The target, ferredoxin: MSSLTCSLVKERCIACGLCAVYAPEIFDYDEEGIVLFTQEPTSTHQYIANDQYDATLKAYQKCPVRAILIEKE

The starting antibody Fv: VH: QVQLVESGGGVVQPGRSLRLSCAASGFTVSDAFMHWVRQAPGKGLEWVAVILYLTGKKYYTDSVKGRFTISRDNSKNTLYLQMNTLRAEDTAVYYCARYDTEQYDSGSMLLDVWGKGTTVTVSS VL: DIQMTQSPSSLSASVGDRVTITCRASQSLYTPVNWYQQKPGKAPKLLIYANDNLESGVPSRFSGSGSGTDFTLTISSLQPEDFATYYCQQSEGPLITFGGGTKVEIK

Folding the sequences together gives this model.
Amino acid sequence: MSSLTCSLVKERCIACGLCAVYAPEIFDYDEEGIVLFTQEPTSTHQYIANDQYDATLKAYQKCPVRAILIEKE
Amino acid sequence: QVQLVESGGGVVQPGRSLRLSCAASGFTVSDAFMHWVRQAPGKGLEWVAVILYLTGKKYYTDSVKGRFTISRDNSKNTLYLQMNTLRAEDTAVYYCARYDTEQYDSGSMLLDVWGKGTTVTVSS
Amino acid sequence: DIQMTQSPSSLSASVGDRVTITCRASQSLYTPVNWYQQKPGKAPKLLIYANDNLESGVPSRFSGSGSGTDFTLTISSLQPEDFATYYCQQSEGPLITFGGGTKVEIK
């Protein structure tokens, strides 16, 4: 079973609001609407719990600018 | 059936204003990314503007910033492009186009539905 | 800003020919590329999205490939209805850029 790591490239974010539609327990936004991690707002990297894999992958797939990156290890 | 119909094109002098409308049917304009794309006579496609559906945030190509405004009226299910201080180089067919984020796992902004276009000619 | 250089700008081909159209980005792209078909006097229509996925209703003779800087659209056996202009498109950030187009004409 591989682990999933999620990374944010905040400079790519266009403040579209889609990330939390698909993964509301993982993603939130700053005052300008730029993506951040809900539990670790200052981090750009997070290990994703197994029960959040599908939601996080969907947010990655839907992001129109690739501001969310995923890596399986 | 999803359809987009543009209107409001015409012949105008430089420096004048024009407002384009894009009437949507078969979906709600506030549920999709809505775009304007133009095509000058004999030339390729040039993206003009987008309004993002969830946040309402707007982005423009550099050549129209400060002169053009994209907007929508949800009660009329209509997208608009207000074009001020028109120039000869704004002469084009203007298309409205949709990106339905629910329909695609695309990782990019794509334009899945296009209108028929409306022609703007800026000529003295 | 990212430029999409599309080649050739035009080509002539016979029905049944294999046609390849290329698009080169001025820098490596982190988002996938989309392709559109436009017939004279008509609006463009989406053909291929996310590099290699066919839009609904698009014949299987169309295919896309590529990553990074180099992207291709291929028509495996050109049909009479395929004579059109084809555009590639990128969307890194909010700014969308189209290639200059490739006009496919009947020989």

The site centred on target loop residues I14 to L18 and C63 to R66, bordered by R12, V21, Y22, K58, Y60, Q61 and K62 in helices. Heavy-chain CDR-H2 covered the first stretch, CDR-H3 reached K58, Q61 and K62, and light-chain CDR-L1 met R12, V65 and R66.

All structures and binding effects here were computed, not measured. Residues are numbered sequentially along each chain, and each design was compared with the reference, the best design up to that point.

## Design 1: heavy-chain S108A

Heavy-chain S108, in CDR-H3, only grazed target C63 and P64. The alanine design tied with the reference in silico. Its contacts there were equally faint, suggesting that the hydroxyl contributed little.

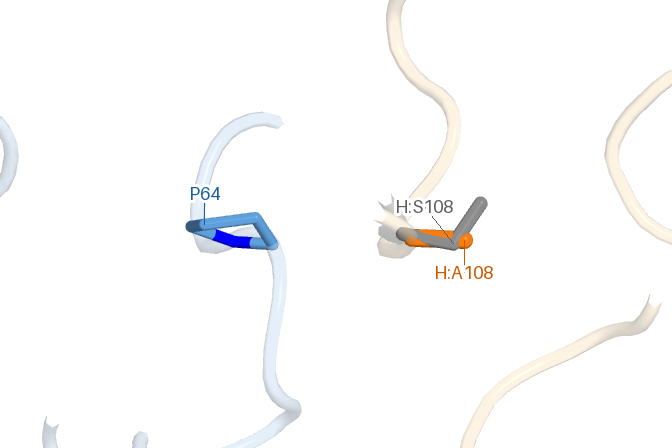
Heavy-chain S108A beside target P64, with the old side chain gray, the new one orange and the target blue. Only one of the repeated predictions is pictured each time, with dashes for its possible hydrogen bonds; some don't hold up in repeat predictions, and the text doesn't count them.

## Design 2: light-chain P94L

Light-chain P94, in CDR-L3, rested against target I14. Leucine made no real difference in silico. It met the same residue, apparently exchanging one adequate hydrophobic contact for another.

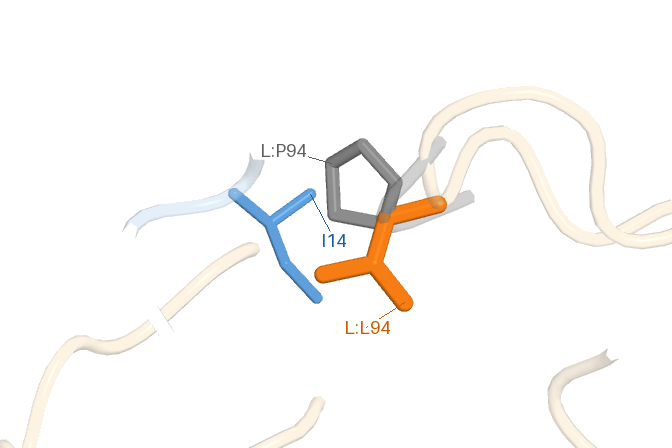
Light-chain P94L next to target I14.

## Design 3: heavy-chain Y104E, light-chain Y30H+P94I

Heavy-chain Y104 hydrogen-bonded to target K62 through its backbone, while light-chain Y30 and P94 lay against target R12 and I14, respectively. The design underperformed badly in silico.

H30 hydrogen-bonded to R12, and I94 still met I14. E104 formed a salt bridge with K58, but heavy-chain D105 lost its bridges to K58 and K62. The neighbouring acids may have competed, though no edit can be singled out.

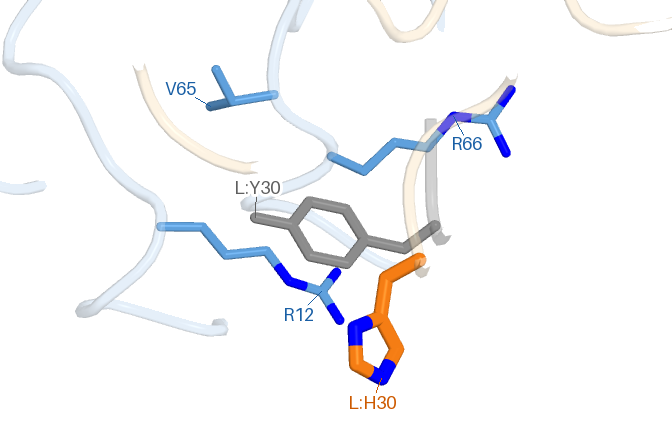
Light-chain Y30H with target R12, V65 and R66.

## Design 4: light-chain P32R

Light-chain P32, in CDR-L1, brushed target R66. With arginine, the design stayed level in silico. The new positive charge sat near R66 and a few heavy-chain contacts disappeared, so the contacts do not explain this tolerance.

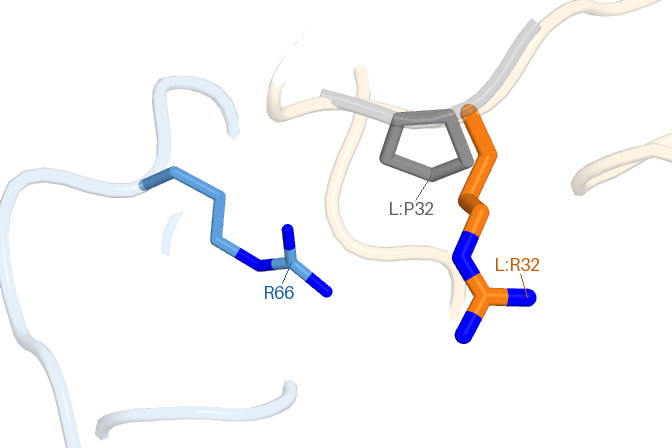
Light-chain P32R near target R66.

## Design 5: heavy-chain S108I

This edit put a branched side chain where heavy-chain S108 skimmed target C63 and P64. Performance in silico hardly moved. Isoleucine also made only glancing contact. The neighbouring backbone gained hydrogen bonds to target R66, perhaps offset by contacts lost at L18 and V65.

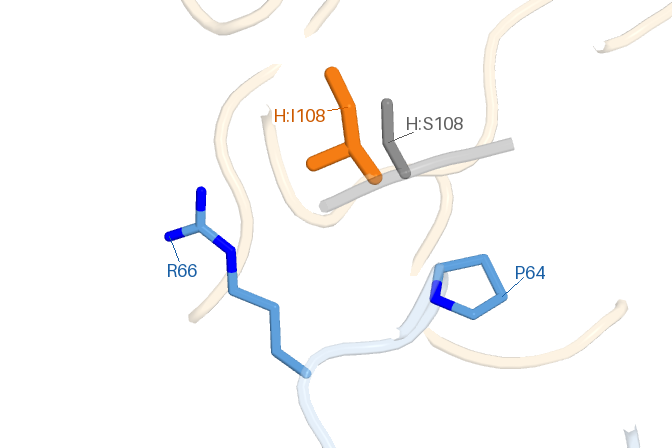
Heavy-chain S108I with target P64 and R66.

## Design 6: heavy-chain Y99V

Heavy-chain Y99, at the base of CDR-H3, had only slight contact with target P64. Valine underperformed by a wide margin in silico. It made no lasting target contact, and CDR-H2 lost contacts with A15 and L18. The tyrosine ring may have supported the binding loops, a role that its faint target contact would conceal.

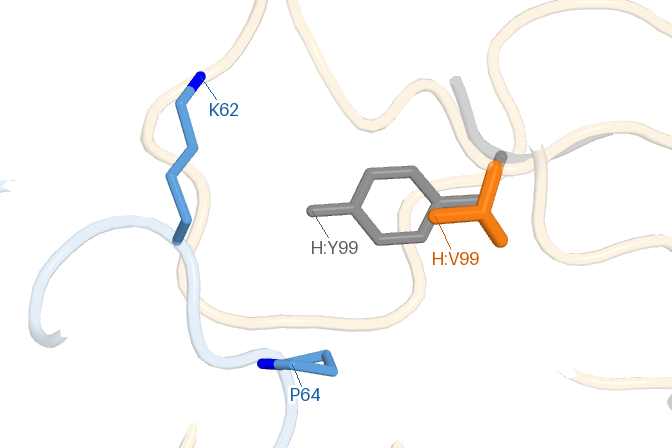
Heavy-chain Y99V near target K62 and P64.

## Design 7: light-chain E92N

Light-chain E92, in CDR-L3, had no consistent contact with the target. The asparagine design outperformed the reference in silico and replaced it. N92 did not engage the target either, so contacts leave the gain unexplained. Removing the negative charge may have helped indirectly.

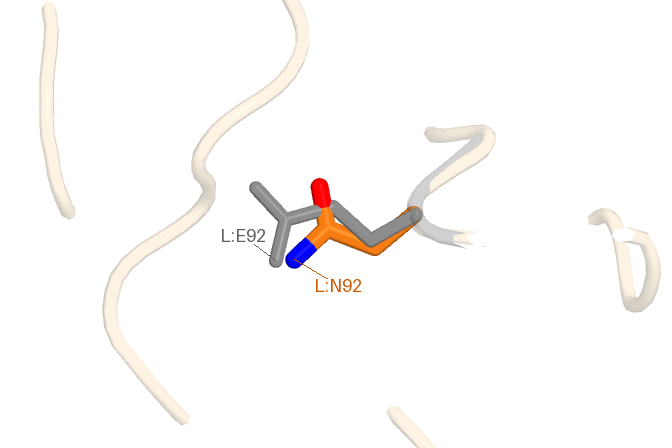
Light-chain E92N, with no target residue close enough to draw.

## Design 8: heavy-chain L52R+Y53D, light-chain P32D

In CDR-H2, heavy-chain L52 lay against target I14 and C16, and Y53 against L18. Light-chain P32 sat at the fringe of R66. Together, the edits underperformed severely in silico.

The complex could not be modelled reliably. Placing charges against a hydrophobic patch is a plausible cause, since they would shed water without finding partners, but these edits were not tested separately.

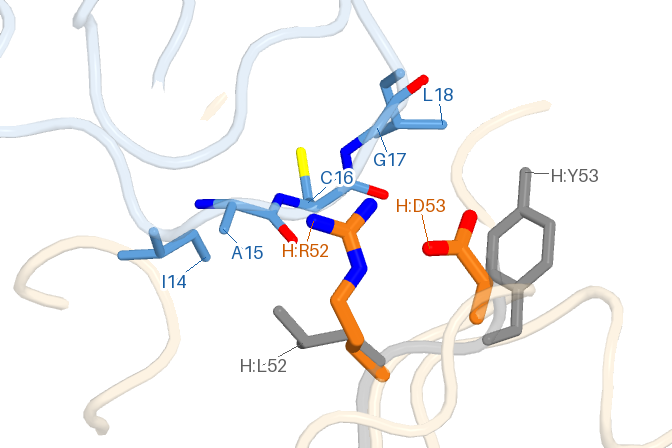
Heavy-chain L52R+Y53D laid onto the reference pose, beside target I14 to L18.

## Design 9: heavy-chain G107Q

In the reference, heavy-chain G107 in CDR-H3 passed lightly over target Q61 and C63 to R66. Glutamine outperformed it in silico, and this design became the reference.

Q107 nestled against target Y60, Q61 and R66, hydrogen-bonding to the Y60 backbone and to R66. Light-chain Y30 also gained a backbone hydrogen bond to R66. Glutamine probably filled space that glycine left empty, with an amide suited to the polar surroundings.

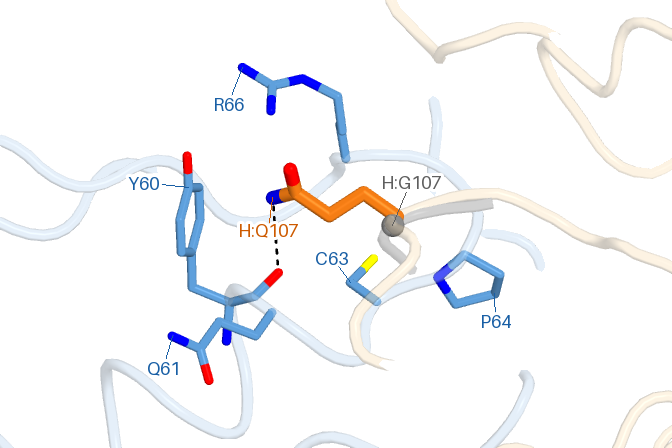
Heavy-chain G107Q among target Y60, Q61, C63, P64 and R66.

## Design 10: heavy-chain Q103E

Heavy-chain Q103, in CDR-H3, was in marginal contact with target K62. Glutamate matched the reference in silico. No salt bridge formed, suggesting that the acid was too loosely placed to benefit from the lysine.

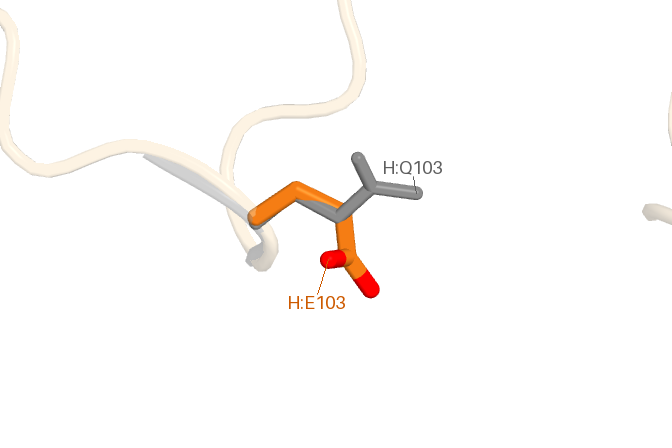
Heavy-chain Q103E, with no target residue close enough to draw.

## Design 11: light-chain P94G

This edit removed the ring that light-chain P94 set against target I14. The result in silico was essentially unchanged. Glycine only skimmed I14 and V65, so the proline's contact appeared dispensable.

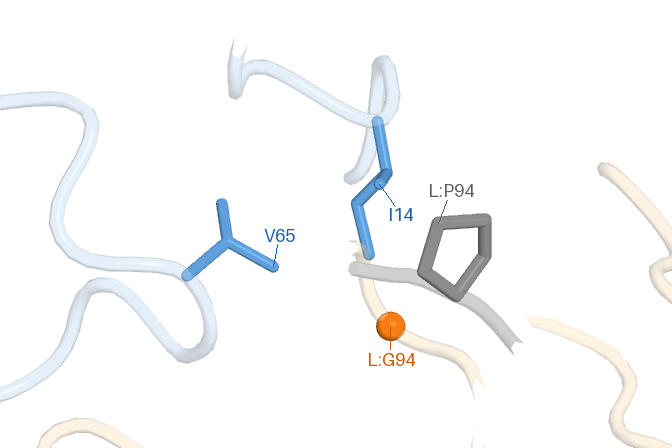
Light-chain P94G with target I14 and V65.

## Design 12: heavy-chain F33W+T55M, light-chain T31Y

Heavy-chain F33, in CDR-H1, covered target C16 and P64. Heavy-chain T55 touched C16 and hydrogen-bonded to the A15 backbone, while light-chain T31 met V65 and R66. The bulkier design underperformed heavily in silico.

W33 additionally reached target I14, M55 spread to G17, Y29 and G33, and Y31 hydrogen-bonded to the V65 backbone. However, methionine could not keep the bond to A15. That loss or crowding may have outweighed the added contacts, though the responsible edit is unknown.

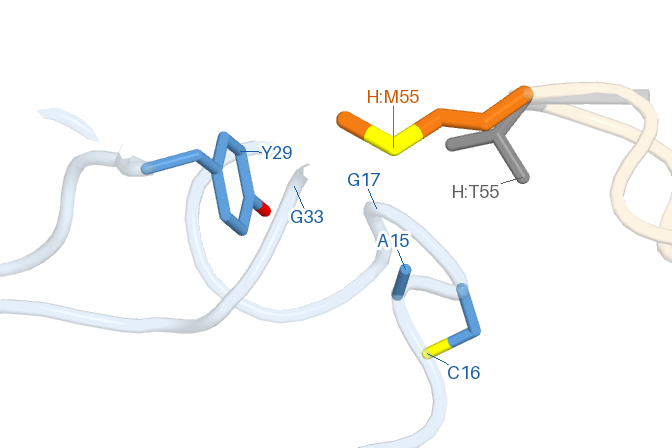
Heavy-chain T55M with target A15, C16, G17, Y29 and G33.

## Design 13: heavy-chain L52K+L54V+S106G

Heavy-chain L52 contacted target I14 and C16, L54 covered G17, L18 and V21, and S106 grazed Q61. In silico, this combination underperformed drastically.

No dependable binding arrangement emerged. As in design 8, a charge had replaced L52, which makes that position a suspect. The shorter valine or more flexible glycine could also have contributed.

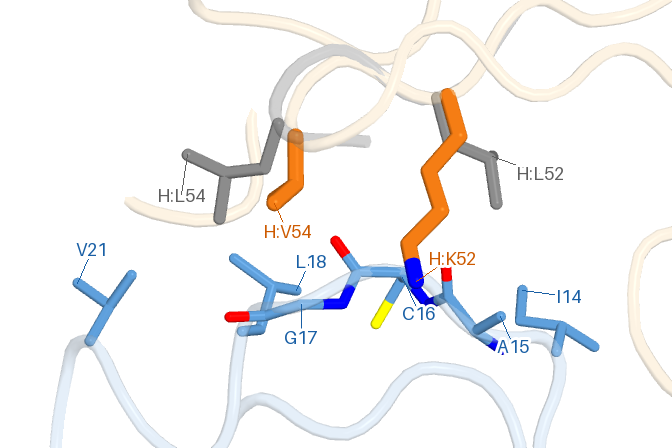
Heavy-chain L52K+L54V laid onto the reference pose, beside target I14 to L18 and V21.

## Design 14: light-chain I96L

Light-chain I96, in CDR-L3, made no sustained target contact. Leucine performed about equally in silico. It also stayed clear of the target, as might be expected of so conservative an edit.

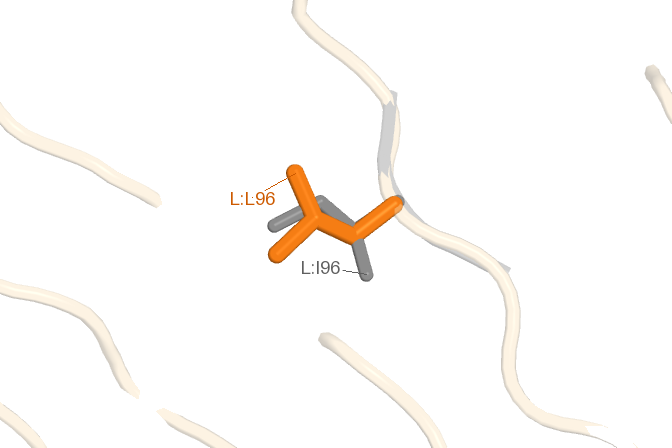
Light-chain I96L, with no target residue close enough to draw.

## Design 15: light-chain Y30Q

Light-chain Y30 lay against target R12 and V65, with its backbone hydrogen-bonded to R66. Glutamine underperformed in silico. It kept the backbone bond and added a hydrogen bond to R12, but lost V65. The broad aromatic ring probably covered this surface better than a slim polar side chain could.

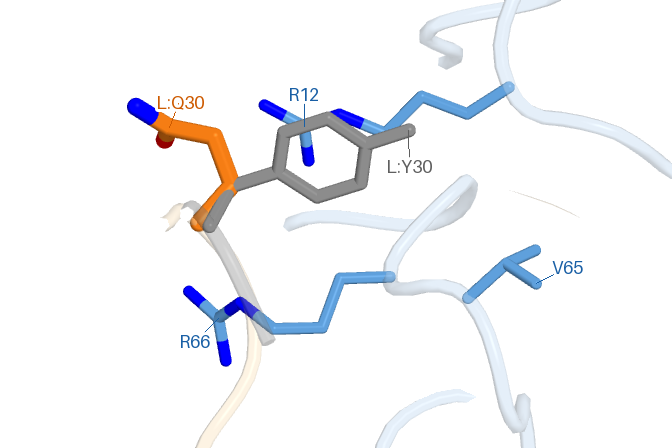
Light-chain Y30Q with target R12, V65 and R66.

## Design 16: heavy-chain T28S, light-chain P94G+I96L

Heavy-chain T28, in CDR-H1, and light-chain I96 had no persistent target contacts, while light-chain P94 touched I14. The combination outperformed the reference in silico, and all its edits were carried forward.

S28 and L96 remained off the target, G94 brushed I14 and V65, and heavy-chain Y53 lost contact with L18. None of this explains the gain. Each light-chain edit had been neutral alone, but T28S was never isolated, so the credit stays with the combination.

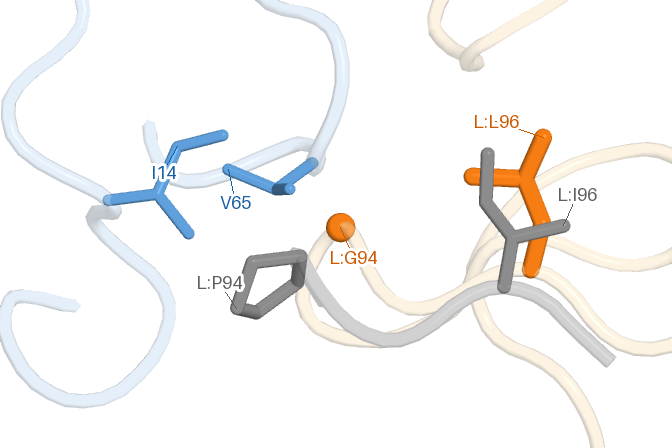
Light-chain P94G+I96L with target I14 and V65.

## Design 17: heavy-chain Y59W+S106R, light-chain Y30K

Heavy-chain Y59 touched target I14 and hydrogen-bonded to its backbone, and S106 skimmed Q61. Light-chain Y30 engaged R12, V65 and R66. The design underperformed sharply in silico.

W59 preserved the I14 interactions, and R106 remained peripheral. K30 lost V65 and brought positive charge close to R12, while heavy-chain D105 lost its salt bridge to K62. Adding positive charge near these basic target residues may have hurt, although the individual effects are unresolved.

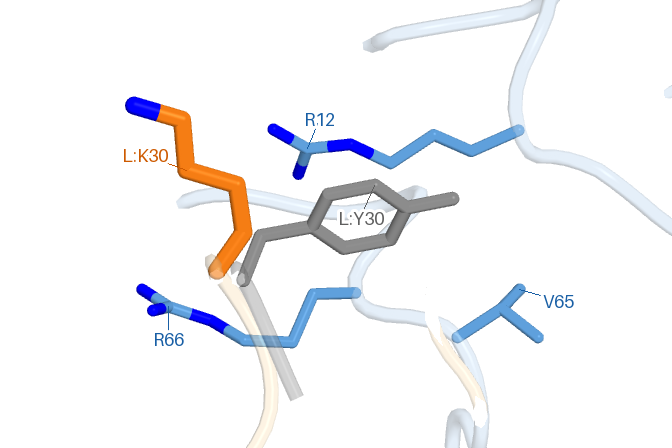
Light-chain Y30K with target R12, V65 and R66.

## Design 18: light-chain S91D

Light-chain S91, in CDR-L3, lightly touched target P64 and V65. Aspartate underperformed the reference in silico. Its own contacts stayed faint, while heavy-chain F33 lost P64 and light-chain Y30 lost V65. An unpaired charge beside these nonpolar residues probably disturbed the surrounding fit.

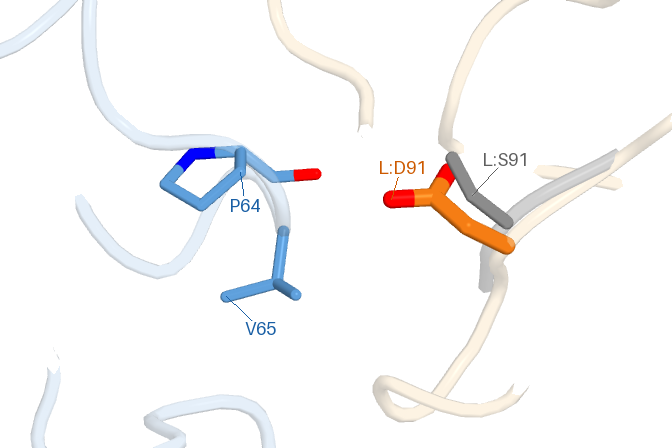
Light-chain S91D beside target P64 and V65.

## The final design

Design 16 was the best overall, carrying heavy-chain T28S+G107Q and light-chain E92N+P94G+I96L. It far outperformed the starting antibody in silico, and its interface was predicted with confidence.

Its sequence: VH: QVQLVESGGGVVQPGRSLRLSCAASGFSVSDAFMHWVRQAPGKGLEWVAVILYLTGKKYYTDSVKGRFTISRDNSKNTLYLQMNTLRAEDTAVYYCARYDTEQYDSQSMLLDVWGKGTTVTVSS VL: DIQMTQSPSSLSASVGDRVTITCRASQSLYTPVNWYQQKPGKAPKLLIYANDNLESGVPSRFSGSGSGTDFTLTISSLQPEDFATYYCQQSNGGLLTFGGGTKVEIK

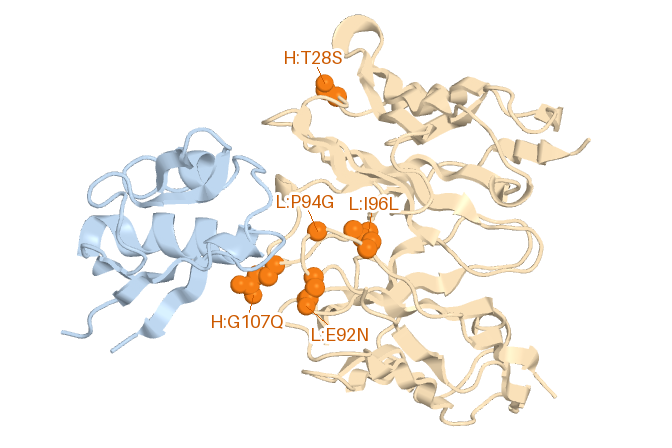
The final complex, with the target pale blue, the binder pale orange and side chains that differ from the start as orange spheres.

## What this target wants

The predictions favored hydrophobic cover over target I14, C16, L18 and P64, supplied largely by heavy-chain F33, L52, L54 and M109. Hydroxyl-bearing heavy-chain T55 and Y59 complemented this with hydrogen bonds to the target backbone.

Along the target's polar edge, the models favored glutamine at heavy-chain 107 against Y60, Q61 and R66. They also retained acidic heavy-chain D105 against K58 and K62, with the nearby CDR-H3 backbone bonding to K62. Tyrosine was preferred at light-chain 30, across R12 and V65, and at heavy-chain 99. Neutral asparagine was favored over glutamate at light-chain 92, whereas light-chain 94 and heavy-chain 108 tolerated varied side chains.

The predictions argued against an acid at light-chain 91 and against trading either preferred tyrosine for a smaller residue. Less certainly, because the edits came in groups, they disfavored charges on the hydrophobic face of CDR-H2, added positive charge near target R12, and enlarging several contact residues at once.